# Side-chain swaps in a minibinder against phosphoribosyl-AMP cyclohydrolase

The target was bacterial phosphoribosyl-AMP cyclohydrolase.

Target sequence: MEKLPDLATLKYNEQGLIPAIAQQYDTGEVLMMAWMNQTSLAETLSTGVACYWSRSRNRFWRKGESSGQVQTVKAVRLDCDKDTLLLLVDQQGVACHTGRHNCFYLEAQDGSWKTITDPEIDPEELYGK

Starting binder sequence: GKLSRKELLRAIKIGLKEIGKIYEYAKELKDEIVASGLSKKLEKRIVKLIFYMAVVMFYLRTEKMSIKEFHRYMKEVKKELASIIKKFKKLKQ

Predicted complex (target, then binder):
């Protein structure tokens, strides 16, 4: 079979997982990192909407399924060692459950972790009633 | 000829529907092959084909593939699927 990337043979870890970094496709903002297994990657590709694997809940995590804040996937990239995915996404709303657009809001400064970004959406409004 | 934007989007939708039916069939066939235990090699072939189809669906949806290219890939998909079905039937005899 011709010229398509072979995503079936990626270097999944011992738990059958591969890390996936989500990046906002137009700004380049790094939004979050999560995990995929082979099935969640196949679902992501076939639907065009990000589907992760939740390690803590041991289940599929179809990001934004309830809130409408889905990640529409524009491109899938693989790192040089074939063990990490980069997803270029169009993030609806915010990526972080804290109401922040991205999850990387703690920065190492002066011997501590400083919050550098405020919530854009009240978390209770995201998941309220 | 050259397709209008509206005609292109309709062709993409039709194409996604066509490959989607084959994709769902291939997933069912994979489950049968896995449950049979007859060939790990055939299990790997059907999984690889499922991912190949998922990539085709992705490229068609994101317009990284022309309609002409899509039909070429569909021809290859159908050929490989037919080969897998034939081999599986032979192993079940």
């Amino acid at each position: 079979m011709e010229k398509l990337p072979d995503l079936a043979t990626l270097k999944y870890n011992e738990q059958g997982l591969i890390p996936a970094i989500a990046q906002q496709y137009d700004t380049g903002e790094v939004l979050m990192m999560a995990w995929m297994n082979q099935t969640s990657l196949a679902e992501t590709l076939s639907t065009g909407v990000a589907c992760y694997w939740s390690r803590s809940r041991n289940r599929f995590w179809r990001k934004g399924e309830s809130s409408g804040q889905v990640q529409t996937v524009k491109a899938v990239r693989l790192d040089c060692d074939k063990d990490t995915l980069l997803l270029l996404v169009d993030q609806q709303g915010v990526a972080c459950h804290t109401g922040r657009h991205n999850c990387f809001y703690l920065e190492a400064q002066d011997g501590s972790w400083k919050t550098i970004t405020d919530p854009e959406i009240d978390p209770e409004e995201l998941y309220g009633k | 000829g050259k397709l209008s934007r509206k005609e292109l989007l309709r062709a993409i939708k039709i194409g996604l529907k066509e490959i989607g039916k084959i994709y769902e069939y291939a997933k069912e066939l994979k489950d049968e092959i896995v449950a049979s235990g007859l060939s790990k090699k055939l299990e790997k072939r059907i999984v690889k084909l499922i991912f190949y189809m998922a990539v085709v669906m992705f490229y068609l949806r994101t317009e990284k593939m022309s309609i002409k290219e899509f039909h070429r890939y569909m021809k290859e998909v159908k050929k490989e699927l037919a080969s897998i079905i034939k081999k599986f039937k032979k192993l079940k005899q």

All structures and effects described here came from computation, not from laboratory measurement.

## F to Y at position 51

In the starting design, which served as the first reference, binder F51 rested against target L7, A8, Q38, L41 and A42. Swapping it for Y left predicted binding about the same. The ring kept L7, Q38 and A42 and formed a hydrogen bond to Q38, which may have offset the lost nonpolar contact.

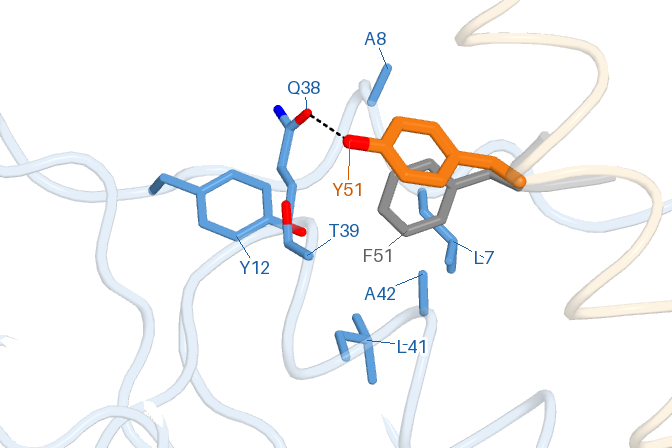
F (gray) to Y (orange) at position 51, with target residues including L7, Q38, L41 and A42 in blue. The close-ups each come from a single predicted structure, whose polar contacts are dashed; the text counts only contacts that most of the models share.

## Y to R at position 23

Y23, on the binder's first helix, leaned on target S46. With R there, the variant was neither a better nor a poorer predicted binder. R23 only grazed target A42 and S46, suggesting that the ring had contributed little.

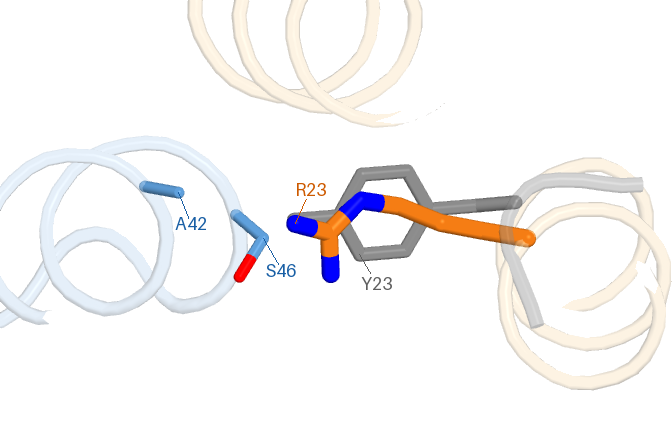
Y to R at position 23, with target A42 and S46.

## M to H at position 57

M57, on the binder's second helix, also lay against target S46. The swap to H gave a far poorer predicted binder. H57 still touched S46 and hydrogen-bonded to its backbone, but binder R61 lost its hold on target T47, and binder Y52 its bond to target E2. A rigid polar ring probably fitted less well than flexible methionine, disturbing other contacts.

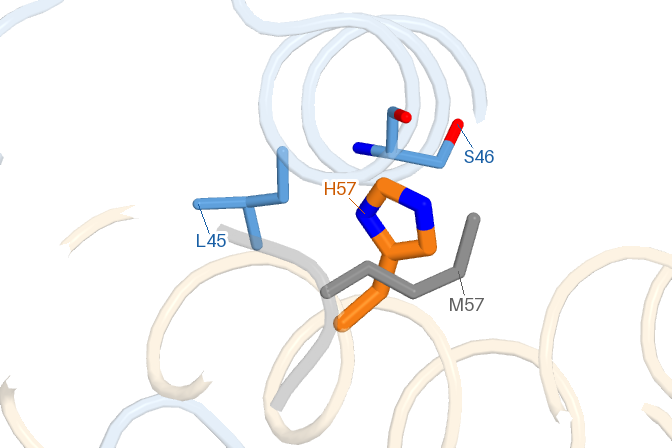
M to H at position 57, beside target L45 and S46.

## V to I at position 55

Binder V55 touched target L4 and L7. The variant with I was expected to bind about as strongly as the reference. The larger side chain kept both leucines and reached target P5, so this nonpolar patch seemed to accept extra bulk without rewarding it.

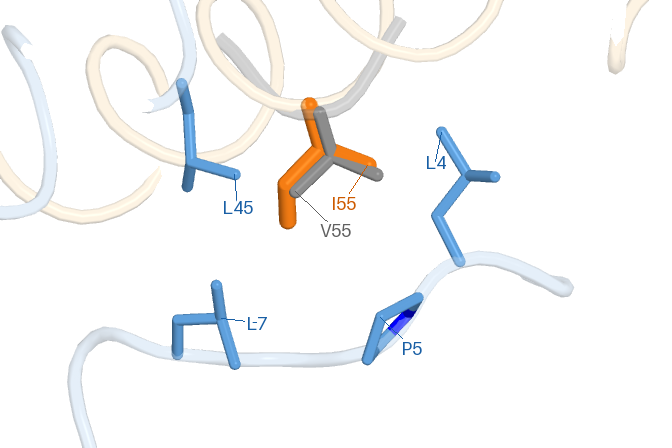
V to I at position 55, with target L4, P5 and L7.

## Y to E at position 23

Binder Y23, in contact with target S46, was next replaced by E. Predicted binding was essentially unchanged. A hydrogen bond to S46 took the place of the ring contact, apparently an even trade at a tolerant position.

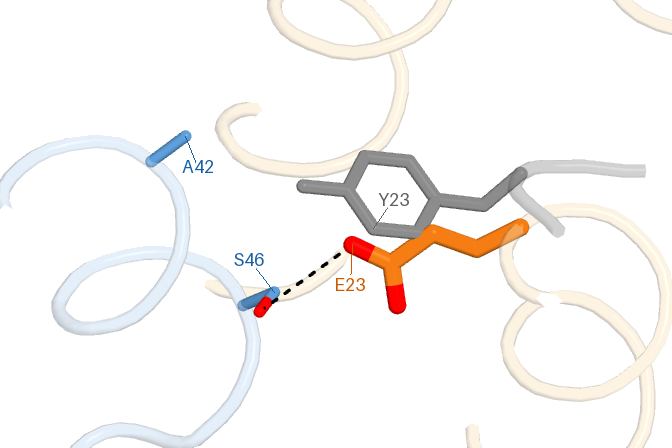
Y to E at position 23, near target A42 and S46.

## F to R at position 51

This swap put R in place of the binder ring that met target L7, A8, Q38, L41 and A42. The result was a comparable predicted binder. R51 gave up the packing and only hydrogen-bonded to Q38. Either that bond compensated, or F51 mattered less than its broad contact suggested.

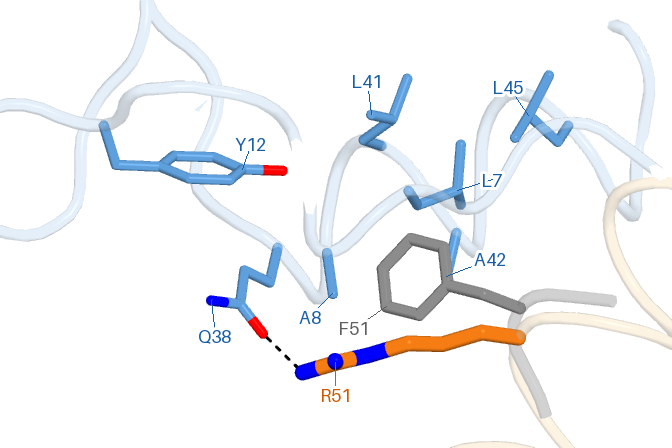
F to R at position 51, with target L7, Q38, L41 and A42.

## E to D at position 76

E76, on the binder's third helix, touched target M1 and hydrogen-bonded to the backbone of target E2, close to that residue's negative charge. Shortening it to D made no appreciable difference to predicted binding. D76 retained only M1, so losing the bond and easing the repulsion may have cancelled out.

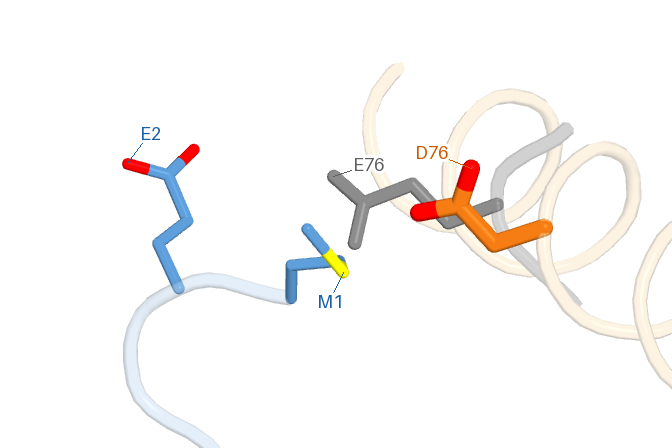
E to D at position 76, beside target M1 and E2.

## V to D at position 47

V47, on the binder's second helix, made only glancing contact with target Q38. With D in its place, the variant was a better predicted binder and became the reference.

D47 was no more engaged with Q38, but its neighbors shifted. Binder F51 traded target A42 for L45, binder A54 did the reverse, and binder R61 lost its bond to the target T47 backbone. The helix may have settled differently, although these contacts did not clearly explain the gain.

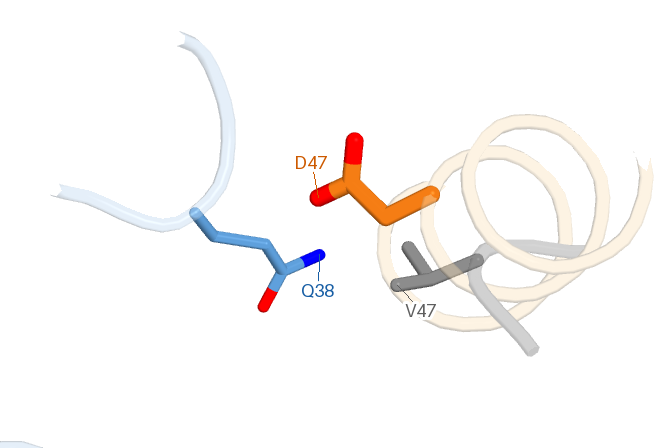
V to D at position 47, near target Q38.

## F to N at position 51

In the new reference, binder F51 lay against target L7, Q38, L41 and L45. The N variant was expected to be an equally strong binder, or nearly so. N51 touched only L7, while binder R61 and K64 gained bonds to the backbones of target T47 and K74, and binder R72 formed a salt bridge with target E2. These may have made up for the ring, whose replacement had again proved tolerable.

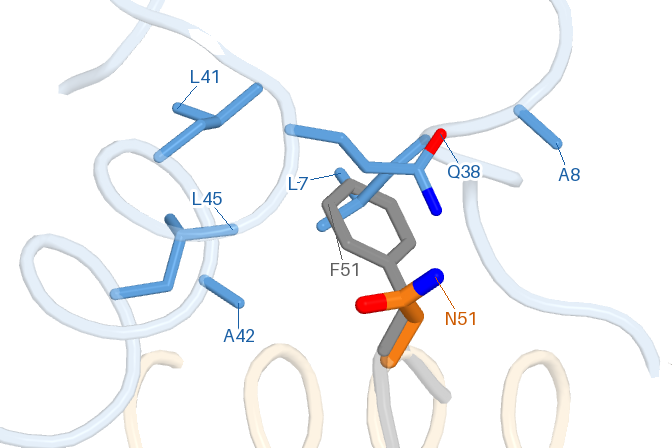
F to N at position 51, with target L7, Q38, L41 and L45.

## A to Y at position 54

Binder A54 sat against A42 and S46 on a target helix. Introducing Y made the design a far poorer predicted binder. The complex could not be modelled reliably, so no new contacts could be assigned. Most likely, a space suited to a methyl group could not hold an aromatic ring.

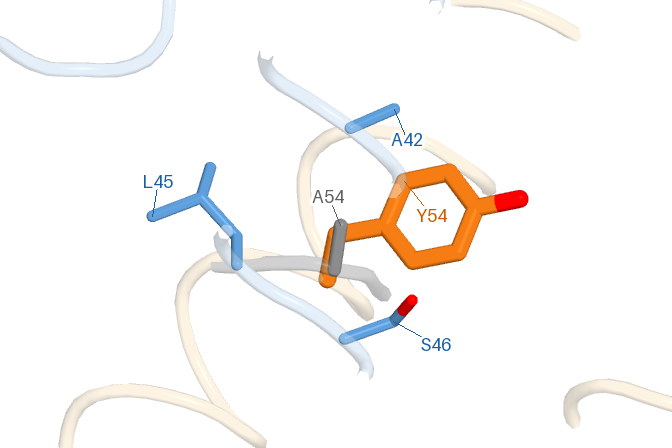
A to Y at position 54, with target A42, L45 and S46.

## R to K at position 61

Binder R61 hydrogen-bonded to the backbone of target S46 and lay along target T47. With K, the design was expected to be a weaker binder. K61 bonded to the backbones of both residues but no longer packed against T47. Charge and hydrogen bonding thus seemed insufficient without arginine's broad, flat end group.

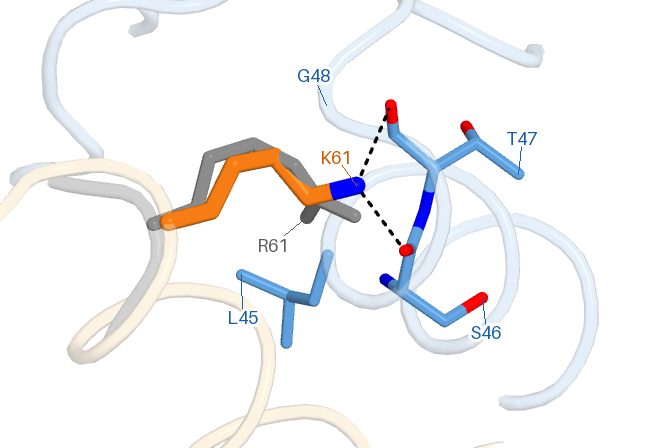
R to K at position 61, beside target S46 and T47.

## F to V at position 58

Binder F58 nestled between target L45, on a helix, and V73, A75 and V76, on a strand. A far poorer predicted binder resulted from the swap to V, and no trustworthy bound arrangement emerged. Short, branched valine presumably could not fill the nonpolar space that the ring had occupied.

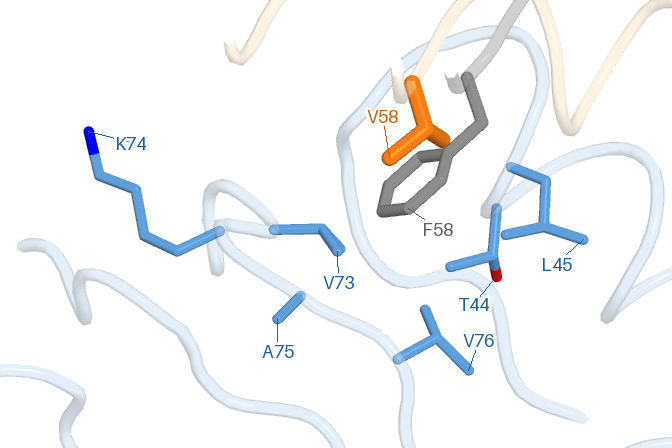
F to V at position 58, with target L45, V73, A75 and V76.

## R to V at position 61

Here V replaced binder R61, which had reached target T47 and the S46 backbone. This variant was expected to be a much weaker binder. V61 made no lasting contact with the target. It lacked the reach and hydrogen-bond donors that lysine had preserved, which probably explained the larger loss.

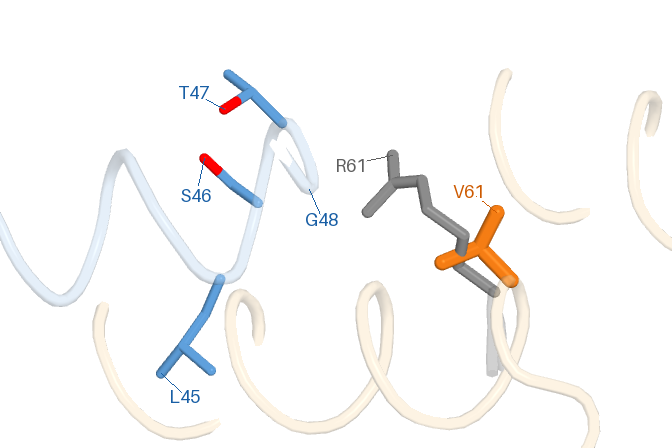
R to V at position 61, near target S46 and T47.

## Y to L at position 59

Y59, on the binder's second helix, rested on target P5. Changing it to L produced a better predicted binder, and the reference now carried both D47 and L59. The leucine merely brushed target L4, while K64 in a binder loop gained a bond to the target K74 backbone. Removing the bulky ring may have let the binder seat more favorably.

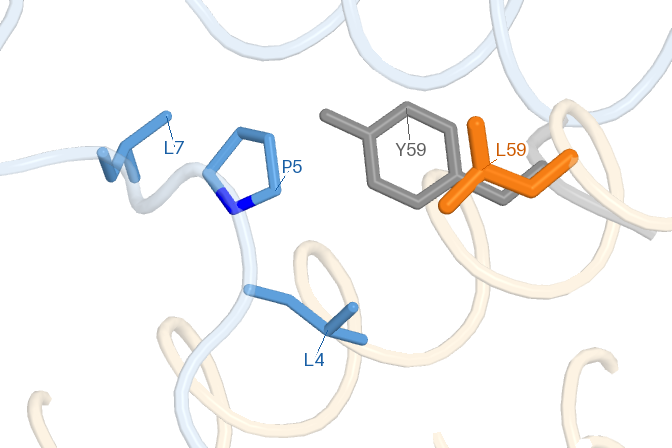
Y to L at position 59, with target L4, P5 and L7.

## E to L at position 76

In this reference, binder E76 only skimmed target M1. The L variant was a poorer predicted binder. L76 touched target E2, and nearby contacts were reshuffled: among other changes, binder Y52 lost target M1, and binder V55 moved from target L4 to L7. Since D had been tolerated earlier, the position appeared to prefer a polar side chain.

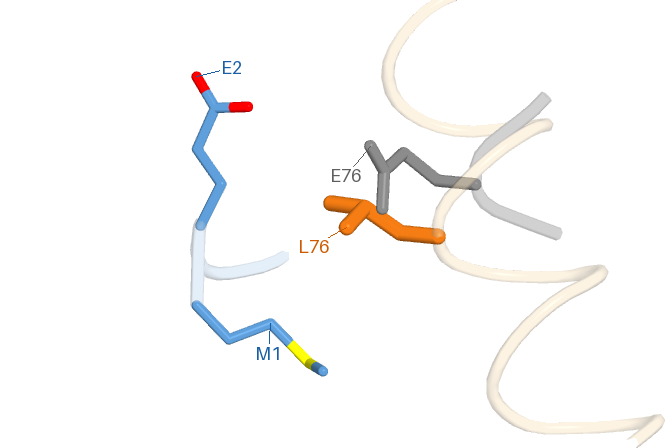
E to L at position 76, beside target M1 and E2.

## Y to L at position 73

Y73, on the binder's third helix, contacted target L4. Predicted binding held roughly steady when it became L. The leucine met target E2 instead, binder Y52 gained a bond to that residue's backbone, and binder E69 came close to its like charge. Gains and losses may have balanced.

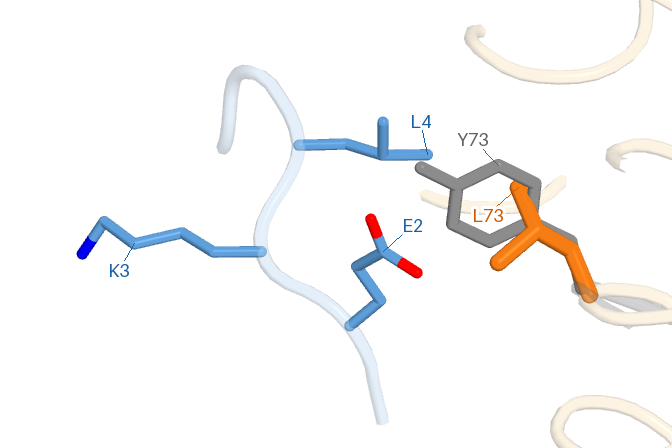
Y to L at position 73, with target E2, K3 and L4.

## K to E at position 48

K48, on the binder's second helix, had no consistent contact with the target. With its charge reversed by E, the variant was expected to be a stronger binder and became the reference. E48 did not engage the target either, though binder Y52 gained a bond to the target E2 backbone and binder E76 settled against target M1. An indirect electrostatic effect was possible, but no contact at position 48 explained the result.

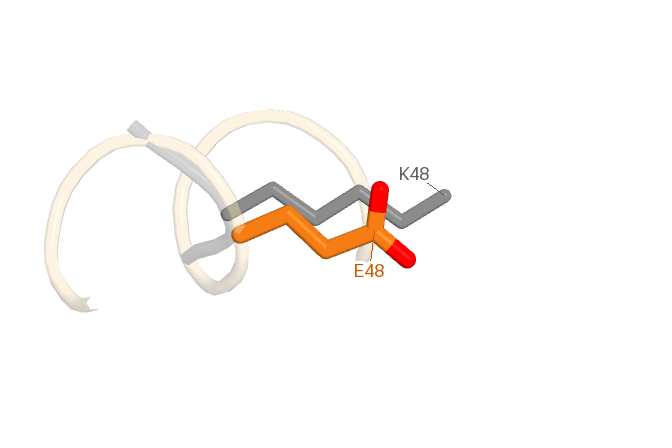
K to E at position 48, with no target residue near enough to be drawn.

## The final design

The best design combined V to D at position 47, K to E at position 48 and Y to L at position 59. It was a far better predicted binder than the starting design.

Final binder sequence: GKLSRKELLRAIKIGLKEIGKIYEYAKELKDEIVASGLSKKLEKRIDELIFYMAVVMFLLRTEKMSIKEFHRYMKEVKKELASIIKKFKKLKQ

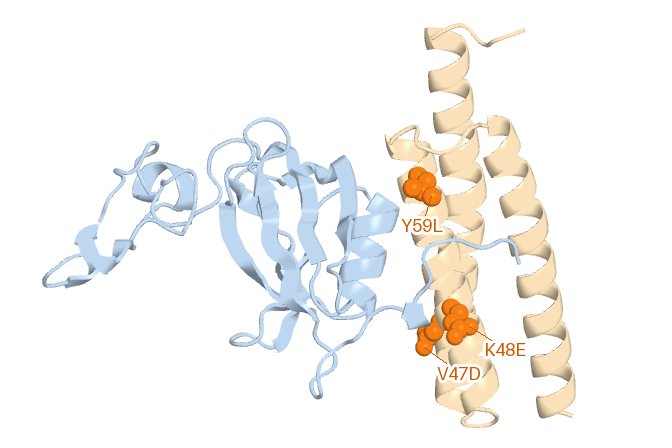
The final complex, with the target in pale blue, the binder in pale orange and the changed side chains as orange spheres.

## What this target wanted from a binder

The predictions favored an interface carried by the binder's second helix: small A54 against target A42, L45 and S46, flexible M57 on target S46, aromatic F58 between target L45 and the V73 to V76 strand, and long R61 bonding to the target backbone at S46 and T47. Binder Y52 and V55 covered the target's N-terminal stretch with help from the third helix, although Y52 itself was never swapped.

The predicted gains came from the margins, with acidic side chains at binder positions 47 and 48 and leucine at 59. Positions 23, 51, 55 and 73 tolerated the swaps tried. The predictions argued against a bulky ring at 54, histidine at 57, a small side chain at 58, leucine at 76 and replacing R61, even with lysine.